# Shaping an antibody against a LuxR-type helix-turn-helix protein

Our target is an HTH luxR-type domain-containing protein from Bacteroidota.

Target sequence, possibly a single domain of the protein: MEKNKNHTITEREKEVISLIYKGLKYSEIAGCLNISPATVRKHTENIYKKLSAHNKIEAIHKCIEKKIIKI

Starting antibody Fv, with heavy (H:) and light (L:) chains each numbered sequentially: VH: EVQLQESGPGLAKPSQTLSLTCSVTGSSVTSGLWNWIRKFPGNKLEYMGYIDSKGSTYYNPSLKSQISITRDTSKNHYYLQLNSVTTEDTATYYCARGFRHLRLFVVWGTGTTVTVSS VL: DIVLTQSPASLPVSLGQRATISCRASKSISGSWINSLHWYQQKPGQPPKPLIYLTEFRVSGVPARFSGSGSGTDFTLNIHPVEEEDAATYYCQHDLELPVTFGGGTKLEIK

Predicted complex (target, then binder):
């Protein structure tokens, strides 16, 4: 049936959005995951594109709605 | 690479003040959340408290007015002071780095053992 | 304070088998929107090393044979297949509220 998103969120992207939801800033996420801030930004851009989201709040809401982030 | 190393007296007597130092390299103590955790004989871990990037502190209520955590940003150190120790404070003391909103301790020091006995 | 109860306290296991370690919280930790439960491995003479965070995510460099799951009050660390270097004590830790607390530990031994 109809896909409601661009593509499937990867495990790494799920990890990144979960840390964003916890309230970490990009530099903190980079440190936590041992990756560059540029890589964090790239993951975030891909998440927003896949969810057709324009901001953090919208992306988080869509992740919760789709059970990508479990409450 | 962030590294932490504890130093302390090894031995203390009851009623004394225990003072420990955590030396931090690879990051500034003004960036991140800087924690103290201890491991008792019998392998129980206890979270003691933190000092954050702005110098604000949190102390485990179980330690009440015994504990103080401070820092020296010019030396890139932070410190634990535990007043009026008893033999129940015998433990291996660890410093550890985390983040304010995620208390996952991503880097730990090697630990320093303190025995409190008369 | 939230009490975390780990079981078993001691877990002998044969190489190649599955090890399952349980952590039960005295209060639901799902109330923070994400299950804030972390796992650590500690070998003798070493500090604890983080393995799994937020219930399910492997820390960078942790092998895929380690996995975590759970929600609410019941959480599990699985190791499959168990390898010799996995002999260690494993601790769970919650991050719902301060003070954070740790489980009592599970000592994994290779038979």
């Amino acid at each position: 049936m109809e896909k409601n998103k661009n593509h499937t969120i990867t495990e790494r992207e799920k990890e990144v959005i979960s840390l964003i939801y916890k309230g970490l800033k990009y530099s903190e996420i980079a440190g936590c995951l041992n990756i560059s801030p540029a890589t964090v930004r790239k993951h975030t851009e891909n998440i927003y594109k896949k969810l057709s989201a324009h901001n953090k709040i919208e992306a988080i809401h869509k992740c919760i709605e789709k059970k990508i982030i479990k409450i | 690479e962030v590294q932490l190393q504890e130093s302390g007296p090894g031995l203390a007597k009851p009623s004394q003040t225990l003072s420990l130092t955590c030396s931090v390299t690879g990051s500034s103590v003004t960036s991140g959340l800087w924690n103290w955790i201890r491991k008792f004989p019998g392998n129980k871990l206890e979270y003691m408290g933190y000092i954050d990037s702005k110098g604000s502190t949190y102390y485990n209520p179980s330690l009440k007015s015994q504990i103080s955590i401070t820092r020296d940003t010019s030396k890139n150190h932070y410190y634990l002071q535990l007043n009026s120790v008893t033999t129940e404070d015998t433990a291996t003391y660890y410093c550890a780095r985390g983040f304010r909103h995620l208390r996952l301790f991503v880097v730990w020091g090697t630990g320093t053992t303190v025995t409190v006995s008369s | 304070d939230i009490v975390l109860t780990q079981s078993p306290a001691s877990l002998p296991v044969s190489l190649g088998q599955r090890a399952t370690i349980s952590c039960r919280a005295s209060k639901s930790i799902s109330g923070s929107w994400i299950n804030s439960l972390h796992w650590y491995q500690q070998k003798p003479g070493q500090p604890p090393k983080p393995l799994i965070y937020l219930t399910e995510f492997r820390v960078s460099g942790v092998p895929a044979r380690f996995s975590g799951s759970g929600s609410g009050t019941d959480f599990t660390l699985n190791i499959h297949p168990v390898e010799e270097e996995d002999a260690a004590t494993y601790y769970c830790q919650h991050d719902l509220e301060l003070p954070v607390t740790f489980g009592g530990g599970t000592k994994l031994e290779i038979k």

Every structure and every effect on binding that follows comes from a calculation, with no experiment behind it.

## The light chain's first loop

We begin with two replacements, L:isoleucine 34 to phenylalanine and L:arginine 58 to leucine. Together they are predicted to diminish binding, so the starting antibody remains our reference, the best design so far.

In that antibody, L:Ile34 of CDR-L1 rests against the target's Ser18, Tyr21 and Lys22, while L:Arg58 of CDR-L2 only grazes target Glu15. The variant cannot be placed reliably on the target, so we have no new contacts to inspect. A phenyl ring may be too bulky against this helix, but we cannot separate that from the loss of the arginine.

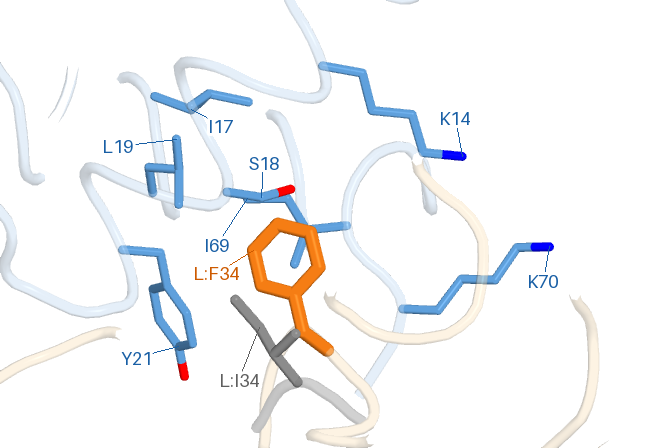
L:isoleucine 34 to phenylalanine, overlaid on the earlier pose, with the old side chain in gray, the new one in orange, and target residues including Ser18, Leu19 and Tyr21 in blue. Only one of the repeated predictions is pictured each time, with dashes for its possible hydrogen bonds; a bond that most other predictions lack is treated as absent in the text.

Now take L:serine 32 to isoleucine with L:serine 36 to asparagine. This pair is predicted to boost binding, and it becomes the reference.

L:Ser32 brushes the target's Tyr21, and the isoleucine lightly touches target Ile71 as well. At L:36, serine and asparagine both form a hydrogen bond with target Lys22. A greasier side chain may suit those hydrophobic neighbors, or the amide may meet the lysine at a better angle. The contacts change little, and neither replacement can claim the credit alone.

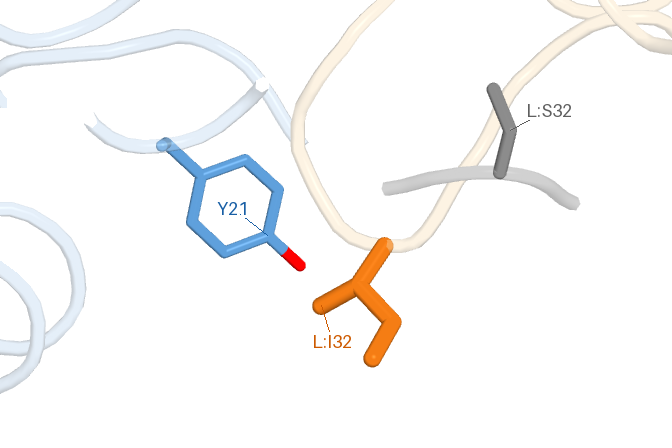
L:serine 32 to isoleucine beside target Tyr21, with the old binder overlaid on the new pose.

One step along the loop, we change L:glycine 31 to arginine. The calculation strongly favors it, and the arginine joins the reference.

Yet neither residue holds a steady contact with the target. The differences appear elsewhere: L:Trp33 gains a hydrogen bond to target Ser18, and L:Phe57 stops resting on that serine. Glycine allows a backbone unusual freedom, so replacing it may settle the loop in a shape that presents the tryptophan well. That is an inference, and it does not tell us whether arginine in particular is needed.

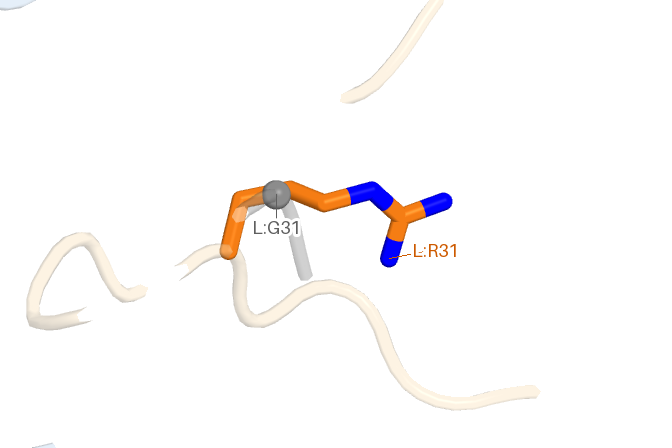
L:glycine 31 to arginine, with no target residue near enough to be drawn.

## Where the light chain meets the target's helices

Our next design combines L:tryptophan 33 to tyrosine with L:asparagine 36 to aspartate. It is predicted to destabilize the complex severely, and we keep the reference.

Consider where the tryptophan sits. It lies against the target's Ile17, Ser18, Tyr21, Cys63, Ile64 and Ile69, a largely hydrophobic pocket assembled from distant parts of the sequence. Tyrosine retains only Ile64 and Ile69 of that pocket and loses the hydrogen bond to Ser18.

Around target Lys22, L:Asp36 turns a hydrogen bond into a salt bridge and H:His101 gains a backbone hydrogen bond, but L:Arg31 now brings a like charge close. L:Phe57 also returns to target Ser18. The poorly filled pocket is a plausible cause of the loss, although the aspartate may contribute.

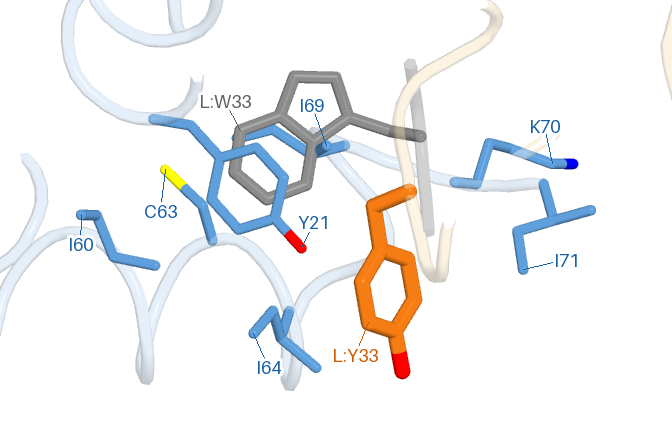
L:tryptophan 33 to tyrosine among target residues including Tyr21, Cys63, Ile64 and Ile69.

What about L:phenylalanine 57 to tyrosine, together with L:aspartate 95 to asparagine? This is predicted to be very damaging, and neither replacement is kept.

In the reference, L:Phe57 of CDR-L2 lies against the target's Lys14 and Glu15, whose charged ends sit on carbon chains that can support a ring. L:Asp95 of CDR-L3 just reaches target Lys22. The variant yields no trustworthy bound structure. The added hydroxyl might fit badly, or removing a negative charge near the lysine might be costly.

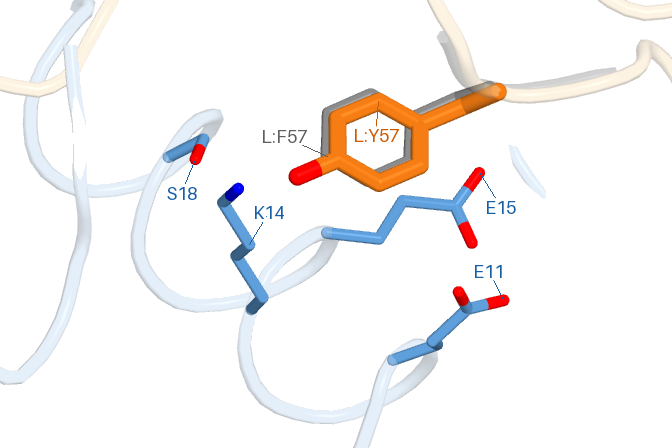
L:phenylalanine 57 to tyrosine, overlaid on the earlier pose near target Glu11, Lys14, Glu15 and Ser18.

We then pair L:tryptophan 33 to methionine with L:phenylalanine 57 to histidine. The design is heavily disfavored by the calculation, and the reference stands.

Its placement on the target is uncertain, so we reason from what is removed. Methionine is hydrophobic, but it lacks the broad indole ring and the NH that can bond to target Ser18. Histidine offers target Lys14 and Glu15 a smaller, more polar ring. Either change could account for the result.

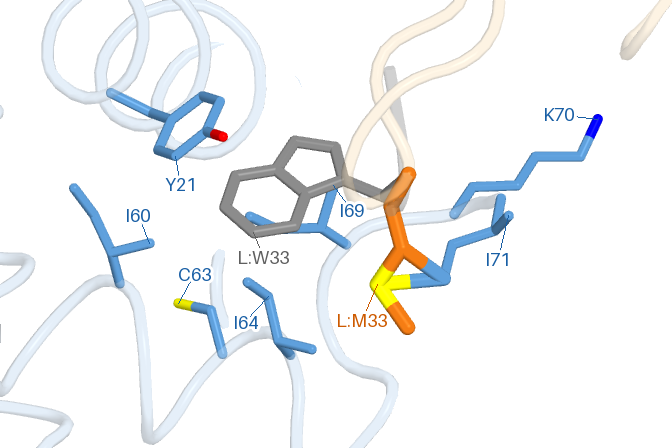
L:tryptophan 33 to methionine, with target residues including Tyr21, Ile60, Ile64 and Ile69.

## The margins of the light-chain contact

Here is a single replacement in CDR-L1, L:serine 30 to aspartate. It is predicted to diminish binding, so the serine stays.

Neither side chain keeps a lasting contact with the target. The variant even gains a salt bridge elsewhere, between L:Asp95 and target Lys22, so the contacts do not explain the outcome. We do learn that a new salt bridge in a model is no guarantee of a better design.

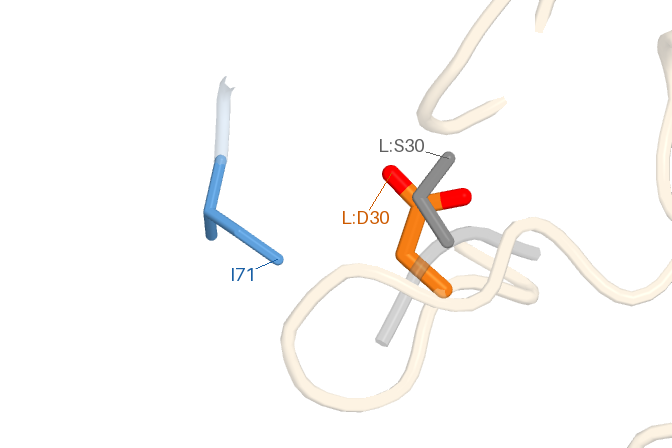
L:serine 30 to aspartate, shown with target Ile71.

Next come L:asparagine 35 to glutamine and L:serine 60 to asparagine. They are predicted to be tolerated, with essentially no change in binding, and we stay with the reference.

Position L:35 has no stable contact before or after. L:Ser60 skims the target's Leu33 and Asn34, and its replacement skims only Asn34. Meanwhile, L:Asp95 picks up a backbone hydrogen bond with target Lys22. These mild polar exchanges at the margin probably disturb little that matters.

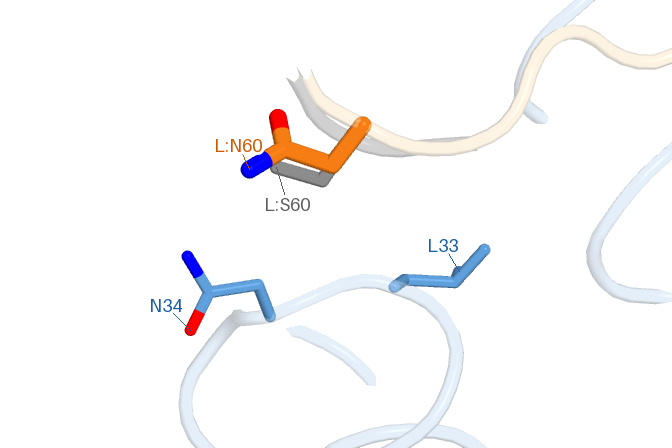
L:serine 60 to asparagine beside target Leu33 and Asn34.

## The light chain's aromatic side chains

Suppose we change L:isoleucine 32 to tyrosine and L:tyrosine 53 to arginine. The pair is predicted to diminish binding sharply, and it is set aside.

L:Tyr53 is a framework residue with two jobs. It forms a hydrogen bond with target Glu15, and it nestles against the target's Glu15, Leu19 and Cys32. Arginine makes a salt bridge to that glutamate, but gives up the packing and approaches the positive charge of target Arg12. At L:32, contact shifts from target Ile64 to target Tyr21.

Target Lys22 gains contacts with H:His101, L:Ile34 and L:Asp95, without rescuing the design. Lost packing and charge repulsion are a reasonable explanation, though we cannot divide the cost between the replacements.

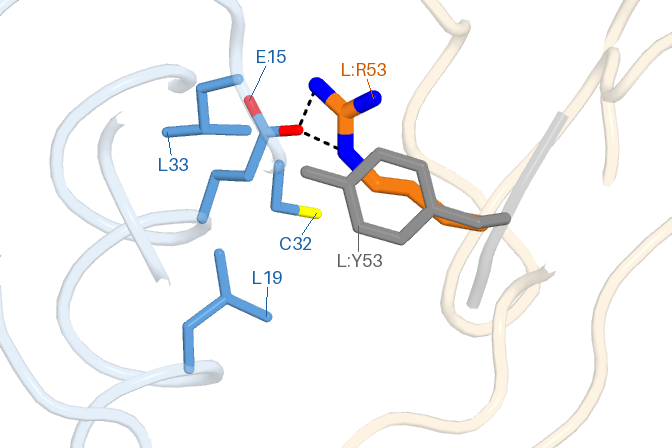
L:tyrosine 53 to arginine near target Glu15, Leu19, Cys32 and Leu33.

Now we take L:phenylalanine 57 to leucine on its own. The calculation strongly disfavors it, and the reference is unchanged.

This time the effect belongs to one position. Leucine keeps the hydrophobic character, yet the model no longer settles on a dependable binding arrangement. A flat ring probably lies along target Lys14 and Glu15 in a way that a smaller, branched side chain cannot.

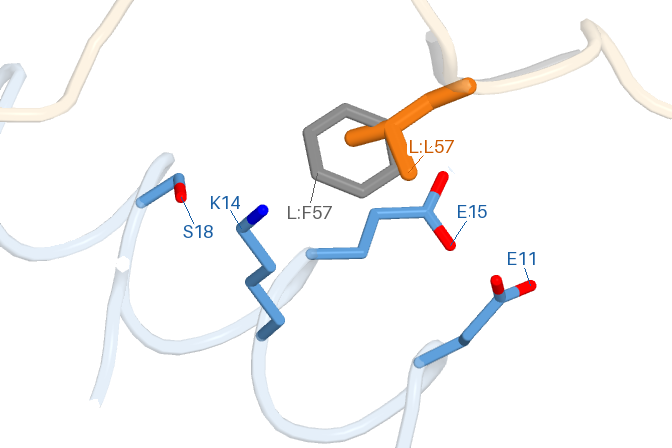
L:phenylalanine 57 to leucine, overlaid on the earlier pose with target Glu11, Lys14, Glu15 and Ser18.

Back in CDR-L1, we combine L:tryptophan 33 to phenylalanine with L:isoleucine 34 to leucine. This is predicted to destabilize the complex, and we carry neither forward.

Phenylalanine still occupies the pocket, touching the target's Ser18, Tyr21, Ile60, Ile64, Ile69 and Ile71. However, it loses target Ile17 and Cys63, and its ring cannot supply the hydrogen bond to Ser18. L:Leu34 keeps the isoleucine's contacts with target Ser18 and Tyr21 and adds target Lys22, which also gains interactions with H:Leu102 and L:Asp95. Hydrophobic packing seems to replace only part of what the indole provides, although the leucine may carry its own cost.

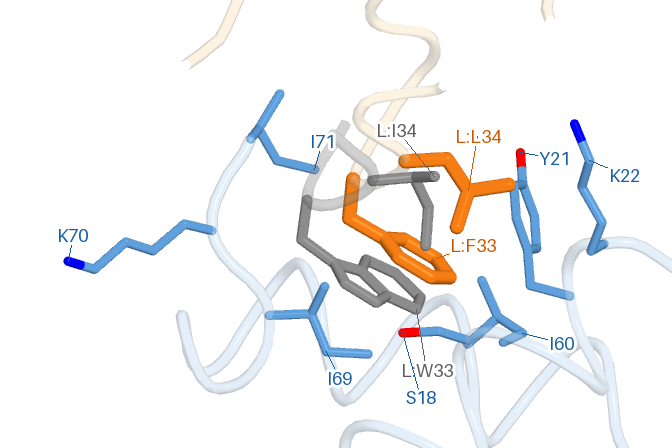
L:tryptophan 33 to phenylalanine and L:isoleucine 34 to leucine, with target residues including Ser18, Tyr21, Lys22 and Ile69.

Another design joins L:tryptophan 33 to valine with L:asparagine 35 to methionine. It is predicted to be highly damaging, so the reference holds.

No reliable complex emerges. Valine is much too short to span the pocket as tryptophan does, whereas L:Asn35 has no steady target contact to lose. That points toward the valine, without excluding an effect of methionine on the loop.

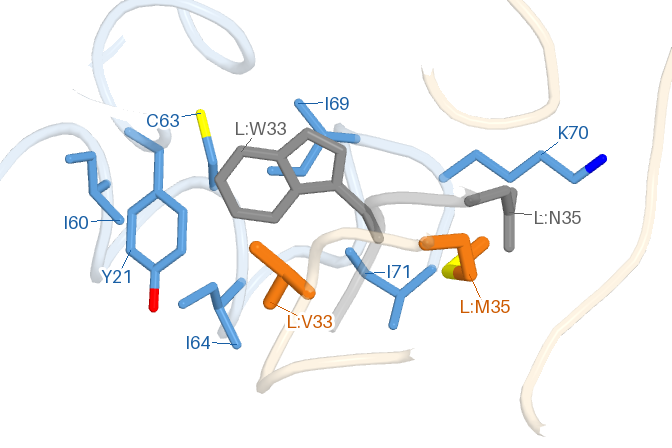
L:tryptophan 33 to valine and L:asparagine 35 to methionine, with target residues including Tyr21, Ile60, Cys63 and Ile64.

Consider L:serine 30 to tyrosine alongside L:phenylalanine 57 to leucine. Predicted binding is greatly diminished, and both replacements are dropped.

Again the bound arrangement is too uncertain to read. We have seen the leucine produce a large loss by itself. Adding a ring at L:30, where serine has no regular partner on the target, evidently does not make up for it.

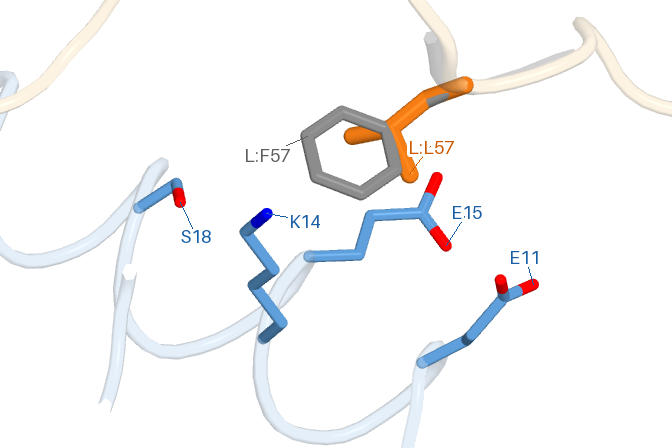
L:phenylalanine 57 to leucine in the paired design, overlaid on the earlier pose near target Glu11, Lys14, Glu15 and Ser18.

What happens with L:phenylalanine 57 to asparagine alone? It is predicted to destabilize the complex markedly, and the phenylalanine remains.

An amide could in principle form hydrogen bonds with target Lys14 or Glu15, but the calculation finds no convincing placement for this variant. With both leucine and asparagine disfavored in isolation, the size and shape of the phenyl ring look more important than simple polarity.

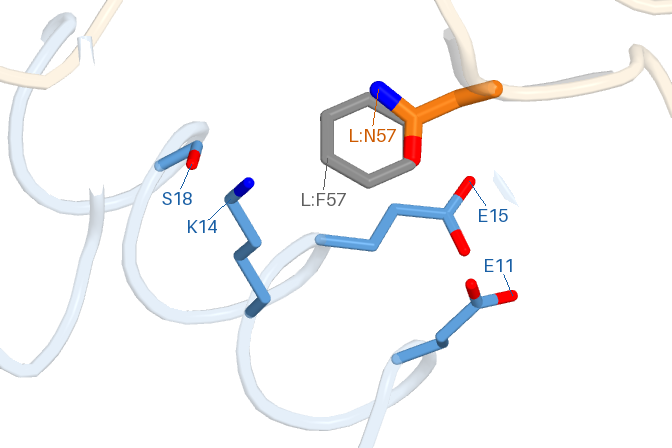
L:phenylalanine 57 to asparagine, overlaid on the earlier pose beside target Glu11, Lys14, Glu15 and Ser18.

## Target Lys22 and the CDR3 loops

We turn to L:asparagine 36 to threonine. This replacement is disfavored by the calculation, and we retain the asparagine.

L:Asn36 forms a hydrogen bond with target Lys22, while threonine makes only glancing contact. Losing that bond is the likely cost. Length alone cannot explain it, because the starting serine makes the bond too. Perhaps threonine's extra methyl group keeps its hydroxyl from pointing toward the lysine.

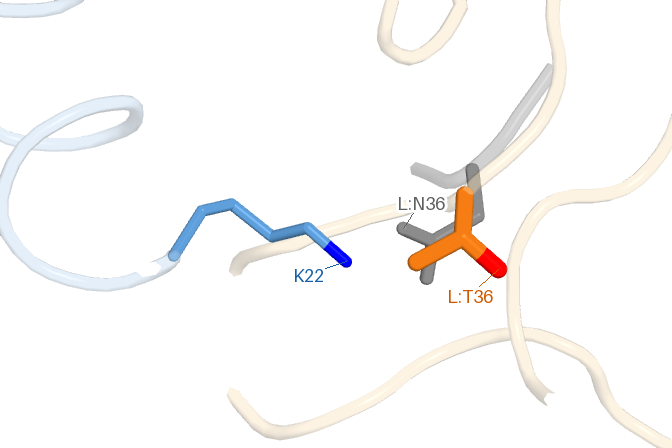
L:asparagine 36 to threonine beside target Lys22.

Now we change H:phenylalanine 99 to tyrosine and L:aspartate 95 to glutamate. The combination is predicted to be advantageous, and it becomes the reference.

In CDR-H3, H:Phe99 sits against the target's Glu28 and Cys32. Tyrosine preserves both contacts and adds a hydrogen bond to the backbone of that cysteine. In CDR-L3, aspartate hardly reaches target Lys22, while glutamate, one carbon longer, forms a salt bridge with it. Each replacement keeps the existing chemistry and adds a polar interaction, so either or both could supply the gain.

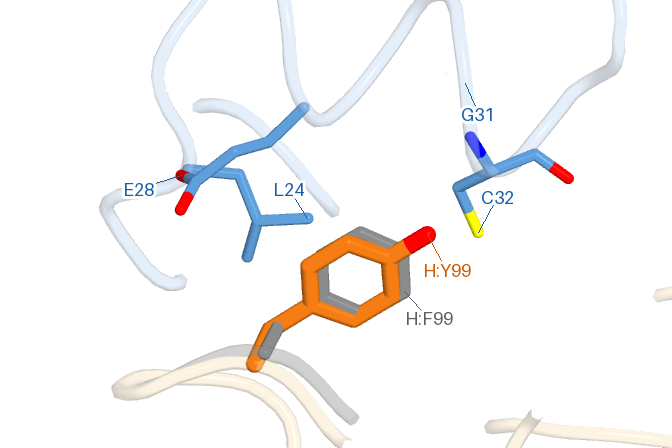
H:phenylalanine 99 to tyrosine among target Leu24, Glu28, Gly31 and Cys32.

## The whole interface

That design is the best overall, and the calculation favors it far above the starting antibody. It carries L:Arg31, L:Ile32, L:Asn36, L:Glu95 and H:Tyr99.

Its sequence is: VH: EVQLQESGPGLAKPSQTLSLTCSVTGSSVTSGLWNWIRKFPGNKLEYMGYIDSKGSTYYNPSLKSQISITRDTSKNHYYLQLNSVTTEDTATYYCARGYRHLRLFVVWGTGTTVTVSS VL: DIVLTQSPASLPVSLGQRATISCRASKSISRIWINNLHWYQQKPGQPPKPLIYLTEFRVSGVPARFSGSGSGTDFTLNIHPVEEEDAATYYCQHELELPVTFGGGTKLEIK

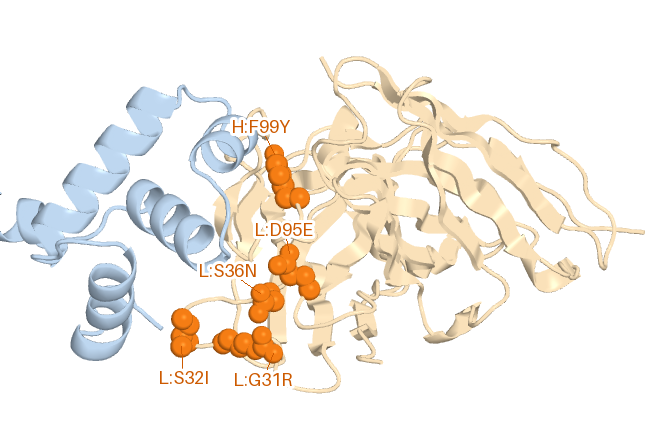
The final complex, with the target in pale blue, the binder in pale orange, and the side chains that differ from the start as orange spheres.

So what does this target want? The predictions favor aromatic side chains spread across its helices. Tryptophan at L:33 fills the hydrophobic pocket and bonds to target Ser18, flanked by isoleucines at L:32 and L:34. Phenylalanine at L:57 covers target Lys14 and Glu15, the aromatic preference most directly supported by single replacements. Tyrosines at L:53 and H:99 each combine packing with a hydrogen bond.

Around these rings, the predictions favor polar partners that reach target Lys22, namely asparagine at L:36 and glutamate at L:95. They also prefer arginine to glycine at L:31, possibly for the loop's shape. L:Glu56 pairs with target Lys14, and H:His101 and H:Leu102 rest on target Gly23 and Leu24, though these positions remain untested.

On this computed evidence, avoid shrinking the aromatic side chains, trading their packing for a salt bridge, or placing aspartate at L:30 or threonine at L:36. The favored designs keep the rings in place and add polar contacts around them.